A proline sits in a loop just past the end of a beta strand, with a leucine next door and the face of a helix nearby. That is our site, on an anti-sigma factor antagonist from Streptosporangiaceae, and our binder is a nanobody.

Here is the target: MSWLTYACQHLPGVTVIAVGGDLDATNADRLESFIDESRQRPDDHLVFDMTEVCFLDSSGLRVLLNAYTHCVRHGGSIRLAALRPMPARMVQITRIDAHLPVHATVEEALTIVLAPPAPDNGGSVA

And here is the starting design: EVQLVESGGGLVQAGGSLRLSCVASGITVEESALAWYRQPPGNERDWVATIVAKYKLYADSVKGRFTVSRDNAKNTLYLQMNSLEPEDTATYYCWDAQNKIWGQGTLVTVSS

Co-folded model of the target and the binder:
Amino acid sequence: MSWLTYACQHLPGVTVIAVGGDLDATNADRLESFIDESRQRPDDHLVFDMTEVCFLDSSGLRVLLNAYTHCVRHGGSIRLAALRPMPARMVQITRIDAHLPVHATVEEALTIVLAPPAPDNGGSVA
Amino acid sequence: EVQLVESGGGLVQAGGSLRLSCVASGITVEESALAWYRQPPGNERDWVATIVAKYKLYADSVKGRFTVSRDNAKNTLYLQMNSLEPEDTATYYCWDAQNKIWGQGTLVTVSS
């Protein structure tokens, strides 16, 4: 049985979910329950830290797509960060990266998620 | 009511250092996503640095020269700016990402 580690860190309006190990059919449902329990609000933004994910199959991809569908439905977003080569290939081959933005680092994903809206017409602090 | 008040700006020679402060009220800096932005004269506001939980994030242009930090006891966000260049001349603002509140800004001028 493959064991998966997962944890979350709550930030204002964003939940970072760190996943480690092999994400497959033996643990996908537990991860999905964890994601659902980790959301602070329905419109929470999710950032997946995939640094320690060594393996990702179709069951794991289903979990990520279900999380994406939830975020889109409720006005949140989802991002993947720090994919290793094998999981990155799986995301690319399946075209999941067309729906879930992929970033080299968690830090990059957070920069985008936490940015202010574009400045107003004046370009100055009002 | 959330308020952010920047201070510590001034005139400094190139190569010099300066520390900016952003005192917060109505929020707890430890539990907040806070950032520094800067607006060079006649230009748009550019991201400088963000601190959230254990994460400290920097724009490429300031990496290795600027450090963001906070003092939870004083409820204050800091930006330590070292090796300053004339291109760092700008009004610096702190930003609260959750409440979408800006401070009033503090002017930093770096002379050649």

Every structure here is predicted, and every verdict on binding is computed from those structures rather than measured. Numbering runs sequentially along each chain, without an antibody scheme.

The proline is target Pro12, and at the start it meets binder Ala33 in CDR1 and Gln98 in CDR3. Binder Val52, in CDR2, touches target Leu11 on the strand and Leu114 on the helix. Binder Tyr55, Leu57 and Trp47 lie along that helix, between them covering target Val106, Glu107, Leu110 and Thr111. Beyond it, target Pro116 meets binder Tyr37, Trp95 and Trp102. Each step starts from the best design so far, which we call the current lead.

## Step 1: K54L

For the binder carrying K54L, predicted association with the target is favored over the starting design. Lys54, in CDR2, only grazes target Gln9, and the leucine makes no lasting contact at all. We have traded a charge for a hydrophobic side chain, but the contacts don't explain the gain. This becomes the current lead.

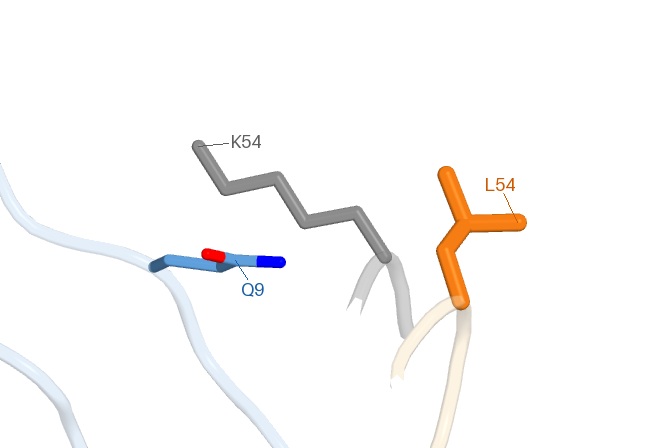
K54L beside target Gln9, with the old side chain in gray, the new one in orange and the target in blue. Throughout, dashed lines are the polar contacts of just the one model drawn; the text follows the consensus of the predictions, so the two can differ.

## Step 2: Y55T/K100S

Introduced together, Y55T/K100S give a predicted affinity that is badly compromised. In the current lead, binder Tyr55 rests against target Leu11 and Leu110, while Lys100, in CDR3, just brushes target Pro117. The variant cannot be placed on the target with confidence. Threonine is probably too short to span strand and helix as the ring does, but we can't divide the blame between the substitutions. We keep neither.

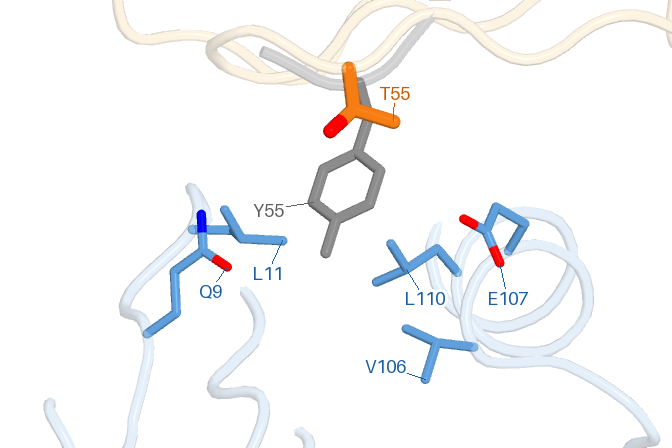
Y55T, laid onto the earlier design's pose, among target Gln9, Leu11, Val106, Glu107 and Leu110.

## Step 3: Q98W

What happens to modelled binding with Q98W is that it goes down sharply. Binder Gln98 lies against target Pro12, and with tryptophan there, no reliable binding arrangement emerges. Aromatic rings often stack well on proline, so perhaps the bulky indole lacks room in the CDR3 loop as it stands. The current lead is unchanged.

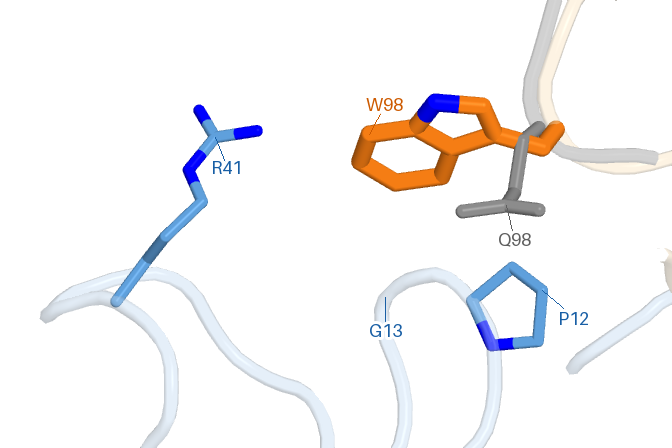
Q98W with target Pro12, Gly13 and Arg41.

## Step 4: T50I/K100S

If we make T50I/K100S, binding is predicted to be far poorer. Both binder residues start out peripheral: Thr50, in CDR2, skims target Leu114, and Lys100 skims target Pro117. Yet the variant has no convincing fit, which such light contacts hardly explain. K100S has now appeared in two losing pairs, so it is a suspect, though neither pair isolates it. We set both substitutions aside.

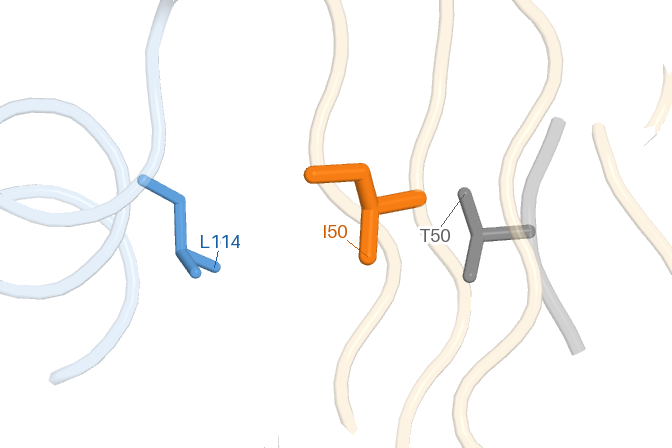
T50I next to target Leu114.

## Step 5: K100E

With K100E, computed association is strongly disfavored relative to the current lead. The binder's lysine has only that glancing contact with target Pro117, but with glutamate the whole complex becomes uncertain. So this position matters by itself, possibly through its charge or its effect on the shape of CDR3. Lysine stays.

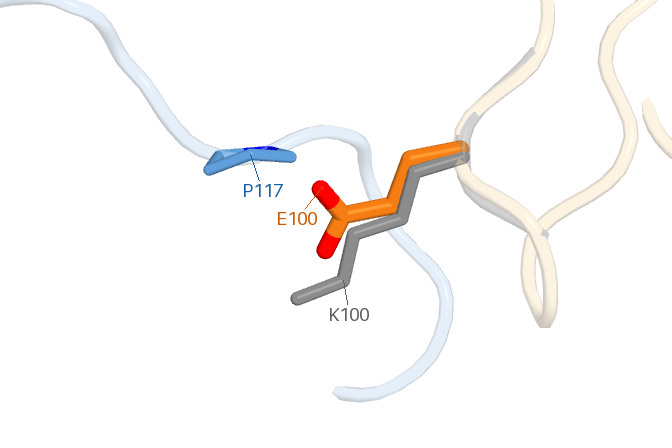
K100E, laid onto the earlier design's pose, near target Pro117.

## Step 6: Y55W

Introduced into the binder, Y55W gives a predicted affinity that is improved. The tyrosine touches target Leu11 and Leu110. Tryptophan keeps both and also reaches Val106 and Glu107 on the helix. The likely reason for the gain is that its broader ring system covers more of the largely hydrophobic surface between strand and helix. We carry Trp55 forward.

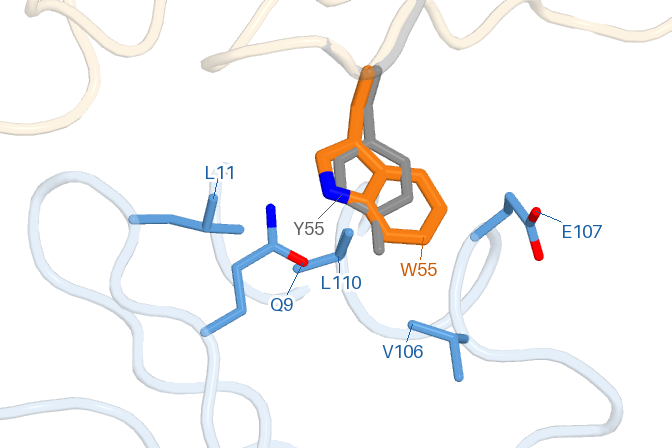
Y55W among target Gln9, Leu11, Val106, Glu107 and Leu110.

## Step 7: A97L/Q98W

With A97L/Q98W, modelled binding goes up. Before, binder Ala97 touches target Leu114 and Gln98 touches Pro12. Now Leu97 and Trp98 both press against Pro12, and Trp98 extends to target Leu11.

The whole binder shifts, too. Its Ala33 trades target Leu114 for Pro12, its Ala53 picks up Gln9, and its Trp55 picks up Val16, while its Val52 lets go of Pro12 and Leu114.

Remember that Q98W alone fared very badly. Here it has Leu97 beside it and Trp55 already in place, and one or both may allow an orientation that accommodates the indole. We never see A97L alone, so the credit goes to the pair, and both enter the current lead.

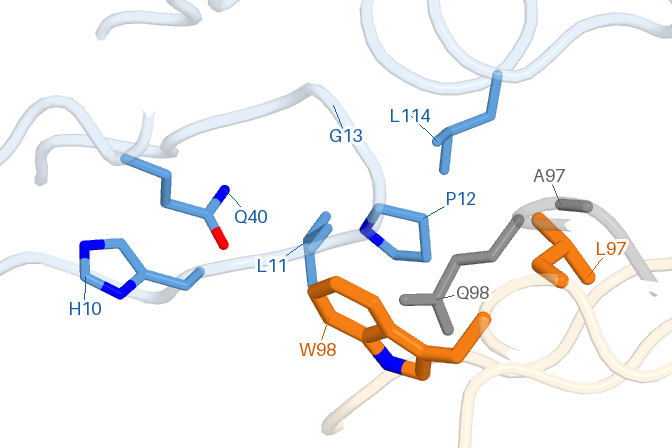
A97L/Q98W with target His10, Leu11, Pro12, Gly13, Gln40 and Leu114.

## Step 8: L54K

If we make L54K, restoring the original residue, binding is expected to be better. Neither leucine nor lysine holds a steady contact with the target here, so again the contacts offer no explanation. Lysine generally suits an exposed position, but that alone can't account for leucine winning earlier. The preference may depend on the surrounding design, which has since changed. Lys54 goes forward.

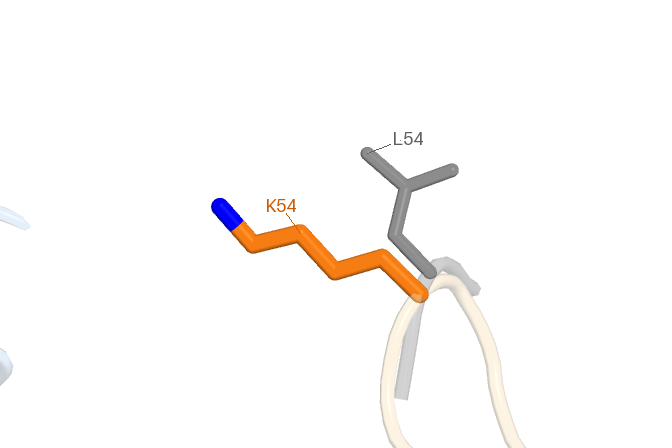
L54K, with no target residue close enough to be drawn.

## Step 9: L57S/W95Q

For the binder carrying L57S/W95Q, predicted association is heavily disfavored. Binder Leu57 lies against target Glu107 and Leu110, whereas Trp95, in CDR3, no longer has a stable contact. The variant finds no dependable position on the target. A small, polar serine would give up hydrophobic packing on the helix, but losing the tryptophan could also unsettle CDR3. We discard the pair.

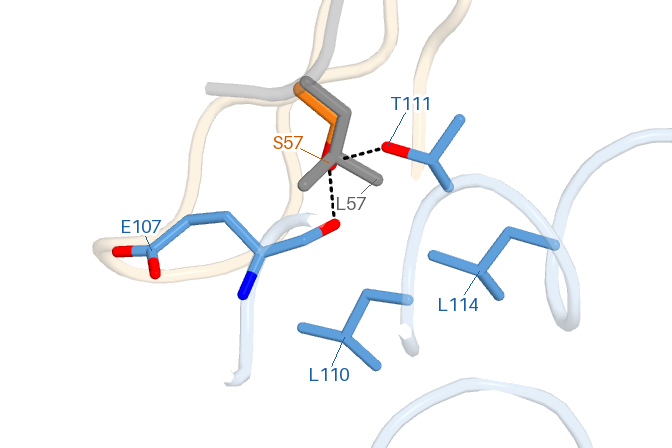
L57S facing target Glu107, Leu110, Thr111 and Leu114.

## Step 10: V52I

V52I gives a computed affinity that is compromised. Binder Val52 touches target Leu11, and isoleucine keeps that contact while adding Leu114. So an extra contact need not mean a better design. The added carbon may crowd this spot enough to disturb the fit of its neighbors. We stay with valine.

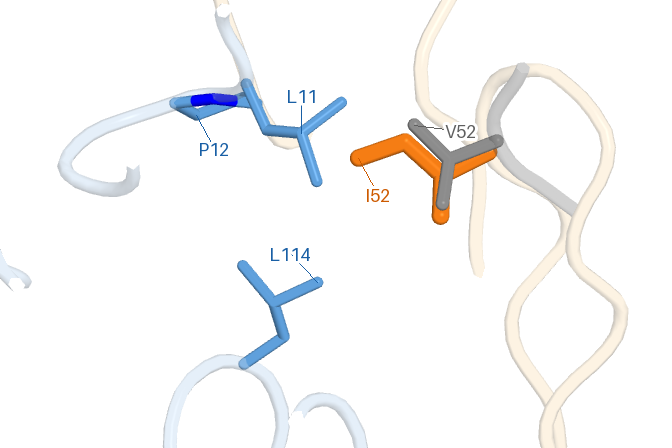
V52I with target Leu11, Pro12 and Leu114.

## Step 11: L97P

What happens with L97P is that predicted binding falls steeply. Binder Leu97 sits against target Pro12, and with proline in its place there is no trustworthy model of the complex. Proline has less reach, restricts the backbone and lacks an amide hydrogen, so it could both lose the contact and misplace the neighboring Trp98. Leucine remains.

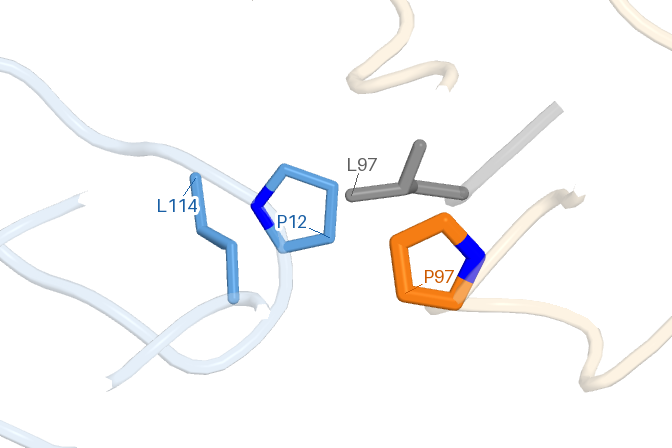
L97P near target Pro12 and Leu114.

## Step 12: K100P

If K100P is made, binding is expected to be much poorer. Neither the lysine nor the proline makes a sustained contact with the target, so the cause is probably indirect. Proline might distort CDR3, though every replacement tried here also removes a positive charge, and we can't separate those explanations. The current lead keeps its lysine.

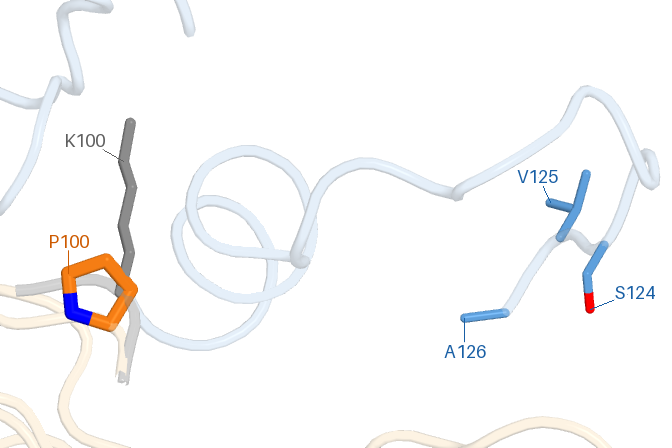
K100P with target Ser124, Val125 and Ala126.

## Step 13: V52Y

For the binder carrying V52Y, modelled association is far less favorable than for the current lead. Valine fits against target Leu11, while the tyrosine variant cannot be confidently positioned. Taken with isoleucine, this suggests a size limit: a little more bulk hurts, and a whole ring hurts much more. Val52 stays.

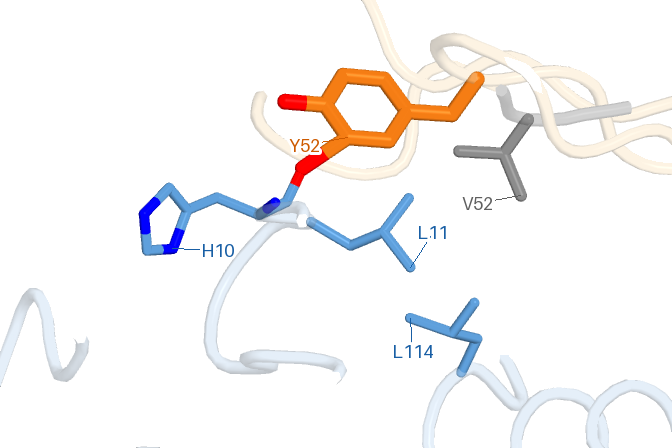
V52Y with target His10, Leu11 and Leu114.

## Step 14: A33S

Introduced into CDR1, A33S gives a predicted affinity that is essentially conserved. Serine touches target Pro12 just as alanine does, presumably because both are small. Elsewhere, binder Tyr37 and Trp95 pick up target Pro117, and binder Val52 regains Leu114, with no clear benefit. We leave the current lead as it is.

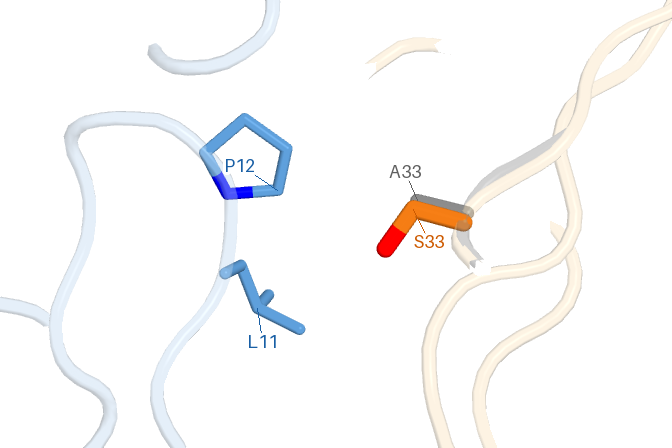
A33S beside target Leu11 and Pro12.

## Step 15: V52K/L57I

With V52K/L57I, computed binding drops a long way. In the current lead, Val52 meets target Leu11, and Leu57 meets target Glu107 and Leu110; in the variant, no clear binding mode remains. Lysine brings length and charge to a hydrophobic spot, and isoleucine branches closer to the backbone than leucine. The earlier results at position 52 make lysine the likelier culprit, but this pair can't settle it. Neither is kept.

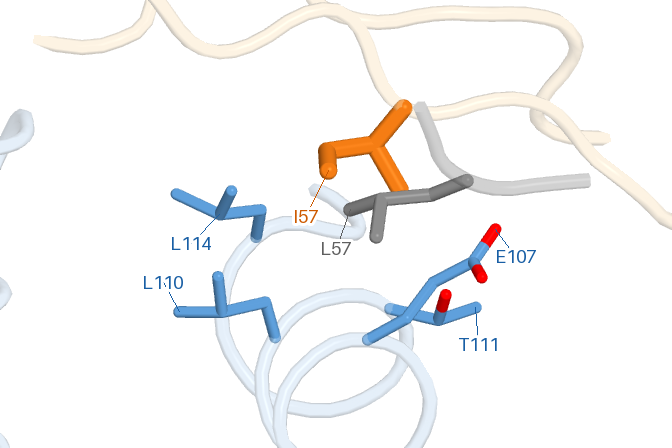
L57I facing target Glu107, Leu110, Thr111 and Leu114.

## Step 16: L57D

If we make L57D, binding is predicted to be far poorer. The binder's leucine rests on target Glu107 and Leu110, and the aspartate variant has no well-defined placement. Plausibly we pay twice, losing hydrophobic contact with Leu110 and putting a negative charge beside Glu107. Leu57 is retained.

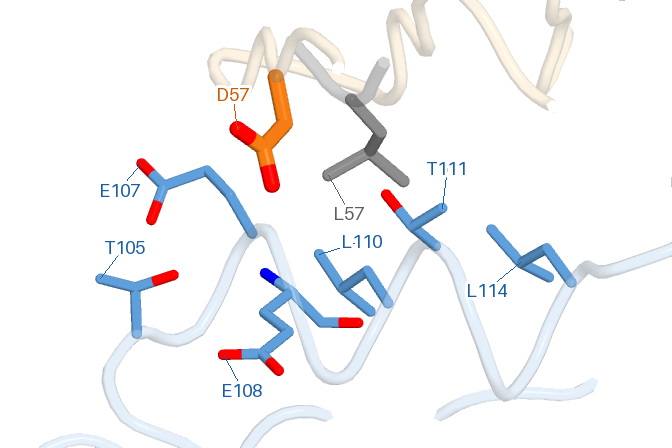
L57D with target Thr105, Glu107, Glu108, Leu110, Thr111 and Leu114.

## What this target wants

The best design overall is the one from step 8, which differs from the start by Y55W/A97L/Q98W. Its predicted binding is far better than the starting design's, and its interface is modelled with confidence.

Here is its sequence: EVQLVESGGGLVQAGGSLRLSCVASGITVEESALAWYRQPPGNERDWVATIVAKWKLYADSVKGRFTVSRDNAKNTLYLQMNSLEPEDTATYYCWDLWNKIWGQGTLVTVSS

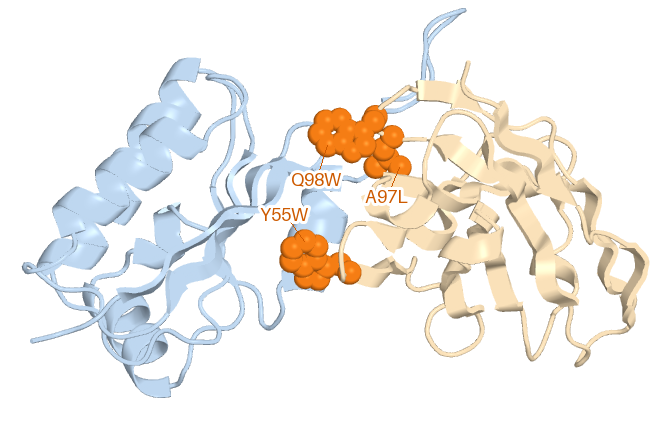
The whole final complex, with the target in pale blue, the binder in pale orange and the side chains of Y55W/A97L/Q98W as orange spheres.

The predictions favor a binder that lays hydrophobic side chains over target Leu11, Pro12 and the adjacent helix. At binder position 55 they favor a large aromatic, with tryptophan bridging target Gln9, Leu11 and Val16 on the strands to Val106, Glu107 and Leu110 on the helix. Binder Leu57 continues that packing, and framework Trp47 meets target Thr111. Around target Pro12, they favor binder Leu97 and Trp98 together, in the presence of Trp55, along with a small residue at 33, either alanine or serine. Against target Leu11, they favor a compact valine at binder position 52.

In the binder, they argue against extra bulk at 52, an acid at 57, proline at 97, and Trp98 without its companion substitutions. More tentatively, since these come only in pairs, they argue against small polar residues at 55 and 57. And they favor leaving Lys100 alone: it has no steady contact in the final complex, yet every design that replaces it is predicted to bind far worse.